Side-chain edits in a minibinder against a bacterial shufflon protein

An exposed β-strand poses a double chemical problem for a binder. Its backbone amides and carbonyls need hydrogen-bond partners, while the largely nonpolar surfaces on either side need side chains that fit without disturbing that pairing. The target here, a bacterial shufflon protein N-terminal domain-containing protein from Enterobacterales, presents such a site, and the binder is a 64-residue miniprotein. Every structure and every effect on binding described here is a computed prediction, not a measurement.

Target sequence: MGQQYVTGVVKTAPKPASITGAHLQRTGNALSEKGMRRIAAQINGMGGYVDEKNIAIGAYGGWTSQPRDFGLDCRYGHIAIALSSEILGSVLQESDRLYRFQVKHKPELNRMNTAIDMGGNNLNNTNAVNAKEGVFSKTVTANGDIKSQGGWLVTQDNKGWMNSKHRGGFYMSDDEWIRAVNNKVFILEDS

Starting binder sequence: SLYFIMIIARNINEDDVDKLLDVIDFAKEIYESGEYTKEEKAELIEELFEEYGIEAEVTVIEKN

The two are predicted to dock like this:
């Protein structure tokens, strides 16, 4: 109110003022609470709405305010927008978040656009892993079969396959022989 | 920051959303500018909403 200085810079800025007056006609309909939340959510973290108690509430719960404490006339049905460095920074972070629940017709919200760093923590309770490659620095333990559908099972360091209980198997330790683990004899059984 | 700017927009319906988003993009640029005081920013944002035909009230809210 005491500031009388207005620079002319903003008034010369290019604007999308080509919006015709034809679509400016208002219906006069009041927004429902669902409608207010839907509009506020489209303004990312900046957007909110004024509730029945005249409290401005951010759509994602990121902020609250009582605008009347600051001289703003607000009522139920009004849209509130908060511009702050914290909210603007949070909006960028929120756009990169991975949703835990499916949103109808928006599969990208459950999609990673970069690698996940688990920080050395577990990935638990996974139904299936469908991946192109796997690299494990330690043991792989399976209660069921391990199948190779189009490749080899390859070993190194003079190791092969072995049954752990009966300690028989085969391996190689030079370029010449396939060897029996623990000198087991191969046997053919005829029933 | 030590302040934020609150905007109360009135008579908004779903048909106004695209226009509102455009105005808010310009308001963000004003808010982030180093050329204006916080009070000047509030005045410019209020004028911006008026030029787009959106009834709005704008104020600076300081953090203590």
């Amino acid at each position: 109110m005491g500031q009388q200085y207005v620079t002319g810079v903003v008034k010369t800025a290019p604007k999308p003022a080509s919006i015709t007056g034809a679509h400016l006609q208002r219906t006069g309909n009041a927004l429902s609470e669902k409608g207010m939340r839907r509009i506020a959510a489209q303004i990312n973290g900046m957007g909110g709405y004024v509730d029945e108690k005249n409290i401005a509430i951010g759509a994602y719960g990121g902020w609250t305010s009582q605008p009347r404490d600051f001289g703003l006339d607000c009522r139920y049905g009004h849209i509130a927008i908060a511009l702050s460095s914290e909210i603007l920074g949070s909006v960028l972070q929120e756009s990169d978040r991975l949703y835990r629940f499916q949103v109808k017709h928006k599969p990208e919200l459950n999609r990673m656009n970069t690698a996940i760093d688990m920080g050395g923590n577990n990935l638990n309770n996974t139904n299936a892993v469908n991946a192109k490659e796997g690299v494990f620095s330690k043991t792989v333990t399976a209660n069921g079969d391990i199948k190779s559908q189009g490749g080899w099972l390859v070993t190194q360091d003079n190791k092969g396959w072995m049954n752990s209980k009966h300690r028989g198997g085969f391996y190689m330790s030079d370029d010449e022989w396939i060897r029996a683990v623990n000198n087991k004899v191969f046997i053919l059984e005829d029933s | 920051s030590l302040y934020f700017i609150m905007i109360i927009a009135r008579n908004i319906n779903e048909d106004d959303v695209d226009k509102l988003l455009d105005v808010i993009d310009f308001a963000k640029e004003i808010y982030e500018s180093g050329e204006y005081t916080k009070e000047e920013k509030a005045e410019l944002i209020e004028e911006l909403f008026e030029e787009y035909g959106i009834e709005a009230e704008v104020t600076v809210i300081e953090k203590n």

At the start, the binder's first strand pairs with the target's, joining binder I5, I7 and A9 to target L83, I81 and I79 through backbone hydrogen bonds. The binder's first helix lies against target I39, I43, M46 and L88, and its second strand passes target F70, L72 and D73. Each trial edits the working design, the best so far, and is compared with it.

1. I8L leaves the ranking about the same. In the first strand, isoleucine touches target P67, L72, C74, H78 and A80, whereas leucine keeps only C74 and H78 in a shifted pose. Another aliphatic shape appears tolerable despite the narrower contact, but the edit is not kept.

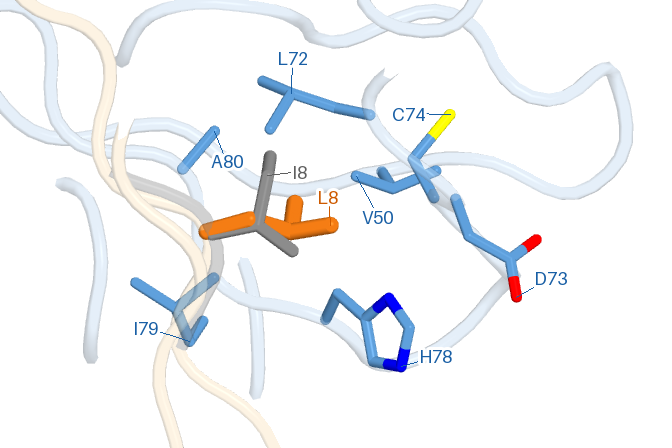
I8L near target L72, C74, H78 and A80, with the old side chain gray, the new one orange and target residues blue, as in all close-ups. The close-ups each come from a single predicted structure, whose polar contacts are dashed; only those that persist from model to model count as bonds in the text.

2. I8N ranks worse. No reliable binding pose emerges with asparagine in place of isoleucine. Since the similarly sized leucine is tolerated, the likely problem is a polar amide on the mostly nonpolar patch around target C74 and A80.

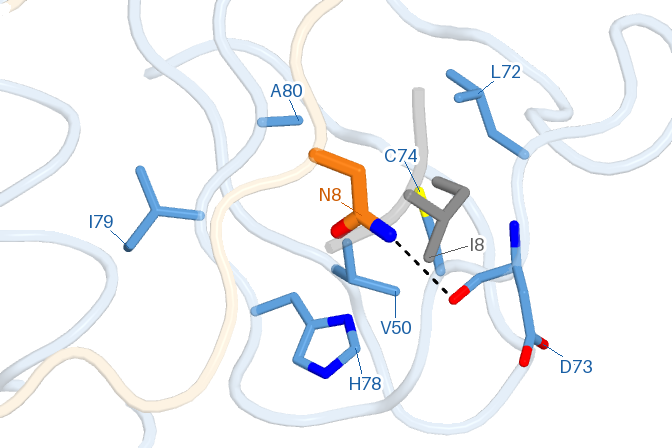
I8N near target L72, C74, H78 and A80.

3. With D22W+I24F in the first helix, computed binding is essentially unchanged. Position 22 has no consistent partner as either residue. Phenylalanine at 24 retains target I43, M46 and I81 and adds L83, but the pose moves and binder E14, V17 and K28 lose packing, perhaps offsetting the gain. The pair is set aside.

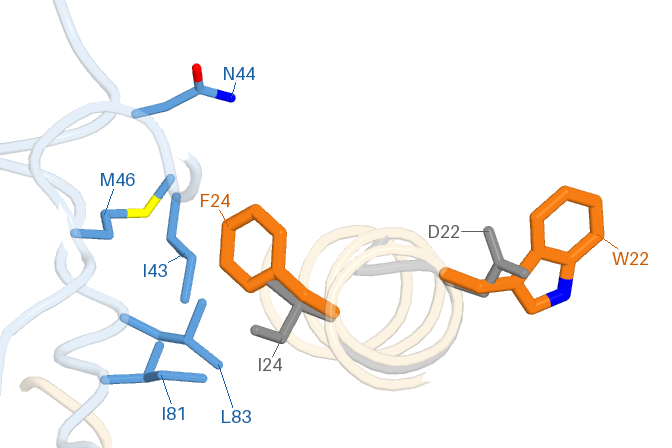
D22W+I24F, with target I43, M46, I81 and L83.

4. A9D is disfavored by the calculation. Alanine's backbone hydrogen bond to target I79 disappears, as does the one between binder I5 and target L83, and binder F4 and M6 lose packing. A carboxylate is costly to bury and aspartate is a poor strand former, either of which could loosen the pairing.

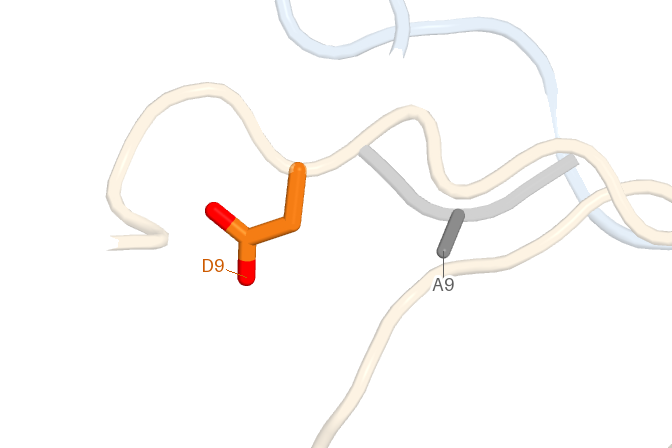
A9D, with no target residue close enough to be drawn.

5. L21V+T59L ranks level with the working design and is not kept. In the helix, position 21 trades target I43 for Q42. In the second strand, leucine at 59 adds target K11 and F70 to threonine's contact with L72. Binder I12 and E14 meanwhile leave target I39, so packing seems redistributed rather than improved.

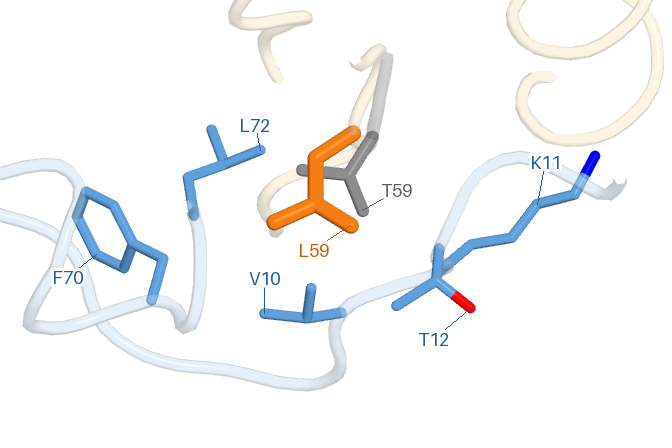
T59L near target K11, F70 and L72.

6. T59A ranks higher and becomes the working design. Alanine still touches target L72, and in the shifted pose binder F4, E50 and E57 reach target F70, K15 and K11, respectively, although E14 and V17 lose packing. The smaller side chain may let the strand settle more comfortably, and the threonine hydroxyl appears dispensable.

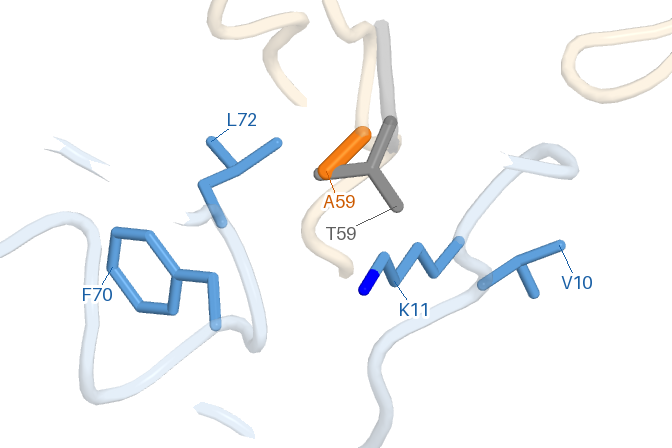
T59A near target V10, K11, F70 and L72.

7. Computed binding goes down with I7S+E46S. Serine at 7 keeps the backbone bond and packing with target I81 but loses L83. In the second helix, binder position 46 gives up a hydrogen bond to target T12 and contact with K15, and binder E57 loses its salt bridge to target K11. Either edit could be responsible.

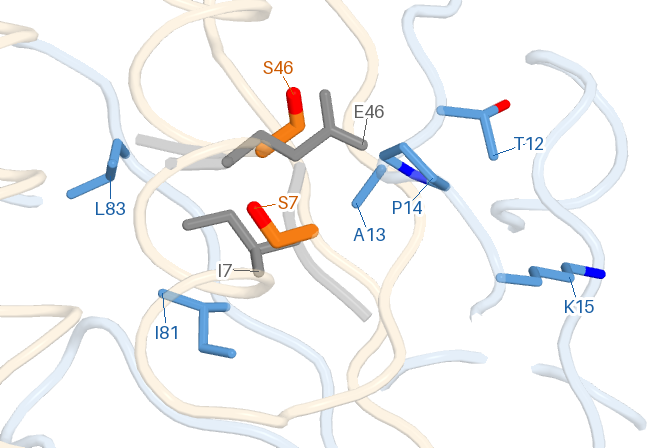
I7S+E46S, with target T12, K15, I81 and L83.

8. E57Q+V60A, both in the second strand, is favored by the calculation. Glutamine gives up the salt bridge to target K11, keeps the L72 packing and the hydrogen bond to the D73 backbone, and adds one to the G71 backbone. Unlike a carboxylate, its amide can donate to a carbonyl, and it brings no negative charge near target D73. Position 60 loses its backbone bond to target V10, while binder E14 and V17 regain their packing. The credit cannot be divided, and both edits join T59A in the working design.

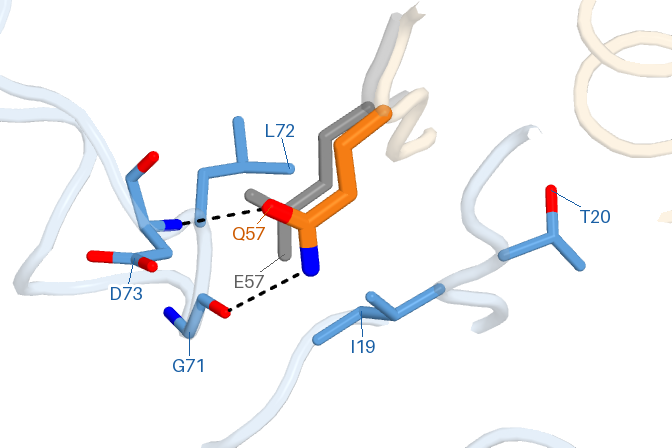
E57Q near target G71, L72 and D73.

9. M6I+N11G ranks lower. Methionine in the first strand rests on target W63 and L72, which isoleucine only grazes, and binder Q57 loses its hold on target G71 and L72. Loop position 11 has no persistent contact before or after. The contacts point toward position 6, though this pair alone cannot establish that.

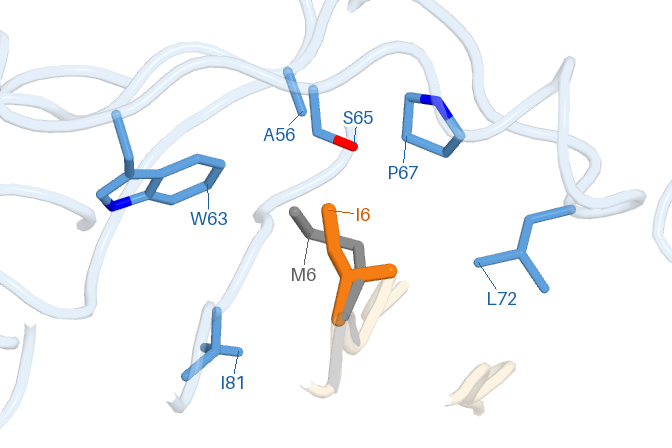
M6I near target W63, S65, P67 and L72.

10. The calculation disfavors I7L. Both residues form the backbone bond to target I81 and lie against its side chain, so the contacts do not explain the drop. The pose does shift, and isoleucine's β-branching may suit this strand better.

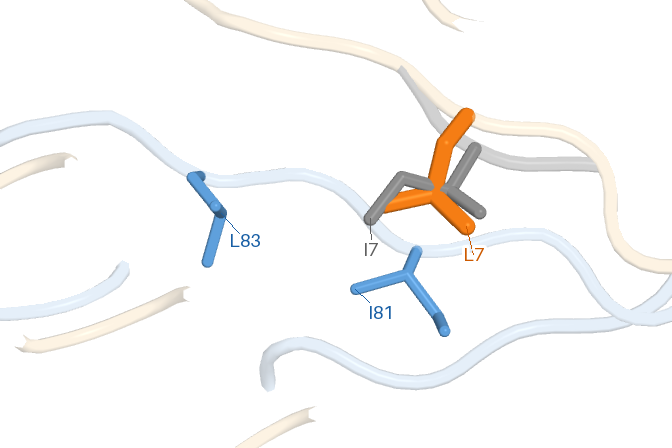
I7L near target I81 and L83.

11. F4M+A56Y ranks far worse. Methionine in the first strand keeps phenylalanine's contacts with target F70 and S84, and position 56 in the second strand has no stable partner either way. The pose moves and the salt bridge from binder K63 to target E86 is lost, but this scarcely explains so large a fall, and neither edit can be singled out.

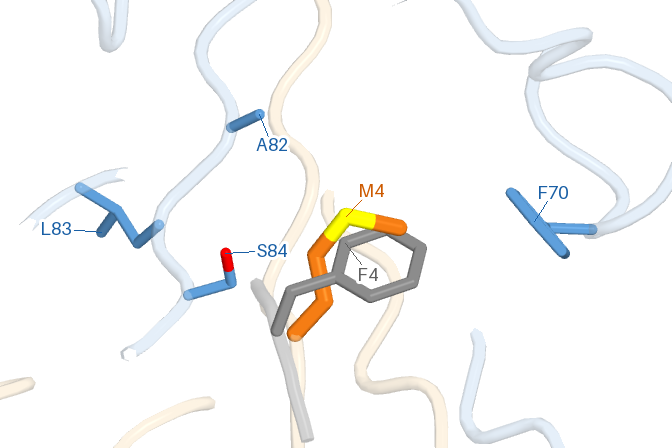
F4M near target F70, L83 and S84.

12. Computed binding goes down sharply with Y31S+A56F. In the first helix, tyrosine covers target L83, S84 and L88 and hydrogen-bonds to the S85 backbone. Serine keeps only the L83 packing and bonds to the S84 backbone instead. Phenylalanine at 56 reaches target G21, while binder I12 and E14 leave target I39. Losing the tyrosine ring may be costly, but an aromatic residue at 56, shared with trial 11, is also suspect.

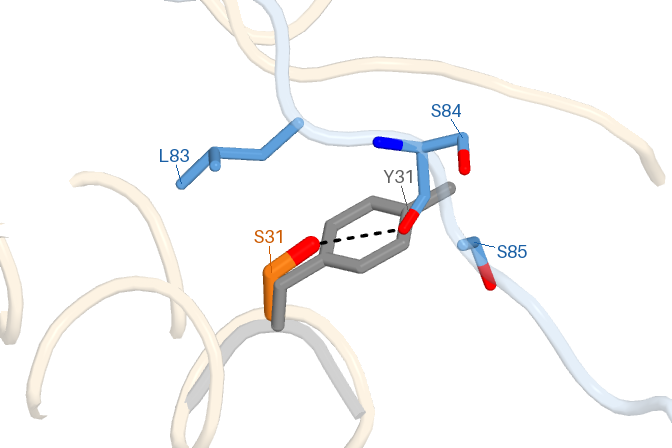
Y31S near target L83, S84 and S85.

13. N11G alone makes no appreciable difference to the ranking and is not kept. The pose shifts, but neither residue engages the target consistently. This implicates M6I in the decline of trial 9.

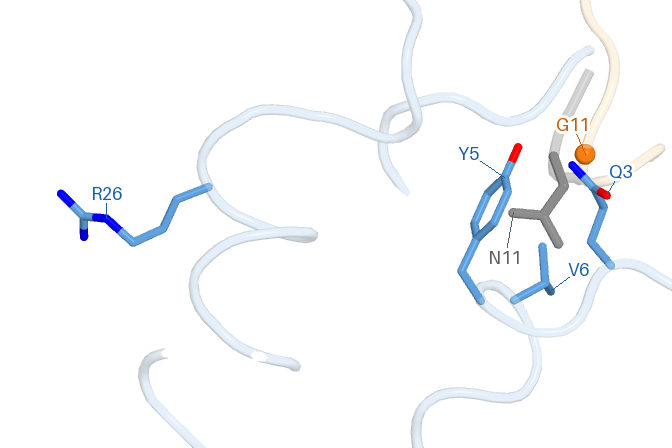
N11G, with target Q3, Y5, V6 and R26.

14. M6L+K28M ranks worse. Leucine at 6 retains target W63 and L72 and adds P67, while position 28 in the helix keeps target M46 and exchanges L88 for L83. Binder R10 loses its hydrogen bond to the target D73 backbone, and binder F4 and I24 lose packing. Both new side chains find nonpolar partners, apparently at their neighbors' expense, and their effects cannot be separated.

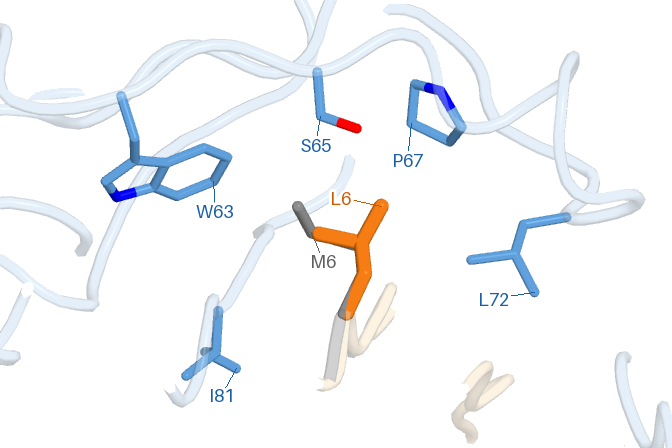
M6L near target W63, P67 and L72.

15. S1Y lowers computed binding. The binder's terminal serine only brushes target S85 and E86, and tyrosine finds no lasting contact in the shifted pose. The contacts offer no clear reason for the decline.

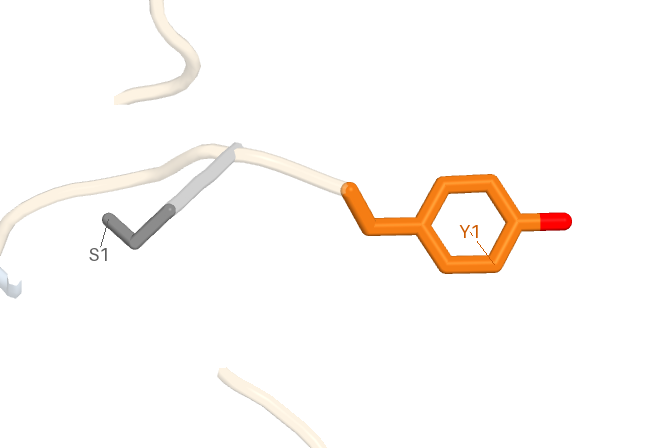
S1Y, with no target residue close enough to be drawn.

16. M6A is disfavored by the calculation. Alanine loses target W63 and is left with marginal contact to L72 and I81, although binder F49 now reaches I81. Together with the isoleucine and leucine variants, this suggests that methionine's long, flexible, unbranched chain fits this surface particularly well.

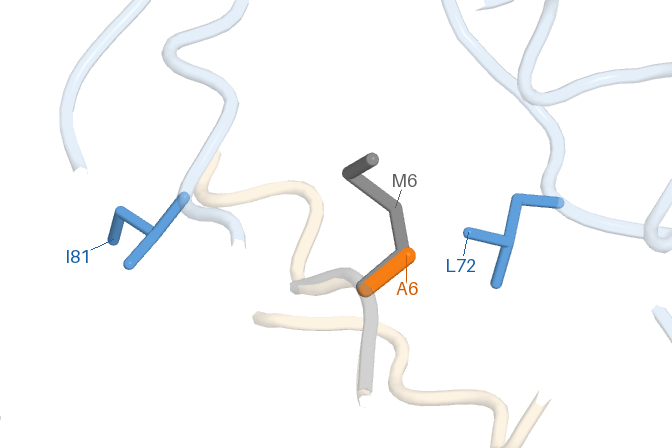
M6A near target L72 and I81.

17. I7S+Q57E ranks far lower. Serine keeps the backbone bond to target I81 but no longer packs against it. Glutamate keeps its contacts with target L72 and D73 but loses the bond to the G71 backbone. The result agrees with trials 7 and 8, though it isolates neither edit.

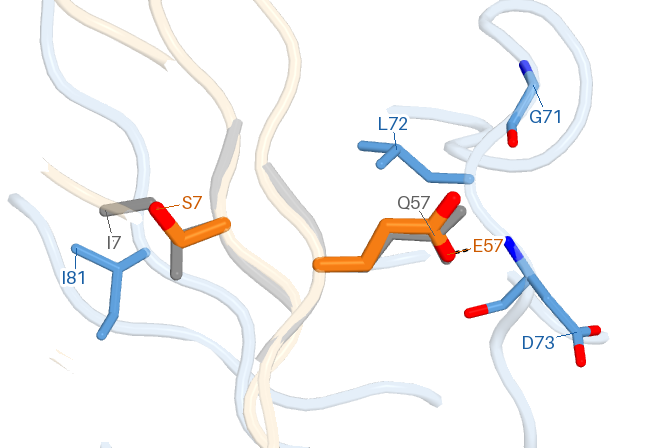
I7S+Q57E, with target G71, L72, D73 and I81.

18. E46D ranks about the same and is not adopted. In this background, neither acid at binder position 46 holds a target contact. The pose shifts and binder Q57 loses its bond to target G71 without evident cost, which cautions against crediting that bond alone for the gain in trial 8.

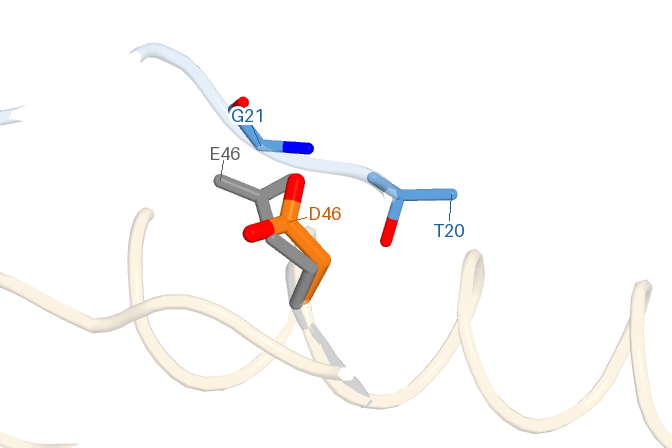
E46D, with target T20 and G21.

The best design overall is that of trial 8, carrying E57Q+T59A+V60A. It ranks far better than the start, and its interface is predicted with confidence.

Final binder sequence: SLYFIMIIARNINEDDVDKLLDVIDFAKEIYESGEYTKEEKAELIEELFEEYGIEAQVAAIEKN

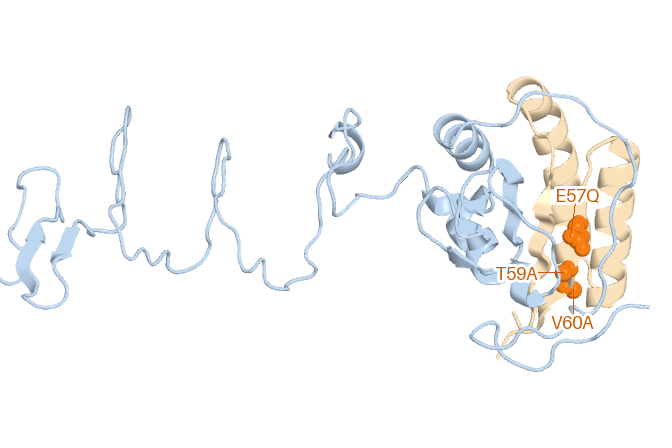
The final complex, with the target pale blue, the binder pale orange and the side chains that differ from the start as orange spheres.

For this target, the predictions favor a binder strand whose positions 5, 7 and 9 pair with target L83, I81 and I79. Along it they favor methionine at 6 against target W63 and L72, isoleucine at 7 against I81, isoleucine or leucine at 8 against C74 and H78, and alanine over aspartate at 9. In the second strand they favor alanine at 59 against target L72 and, as a pair, a neutral glutamine at 57 beside G71 and D73 with alanine at 60.

The modelled interface also retains a nonpolar helix face against target I39, I43 and M46, binder F4 on target F70, binder Y31 over target L83 and L88, and salt bridges from binder E14 and K63 to target R38 and E86, although none of these is tested alone. The calculation argues against polar side chains at 8, charge at 9, shortening or β-branching at 6, leucine at 7 and tyrosine at 1. On the weaker evidence of paired edits, it also argues against serine at 7 or 31, methionine at 4 and aromatic residues at 56.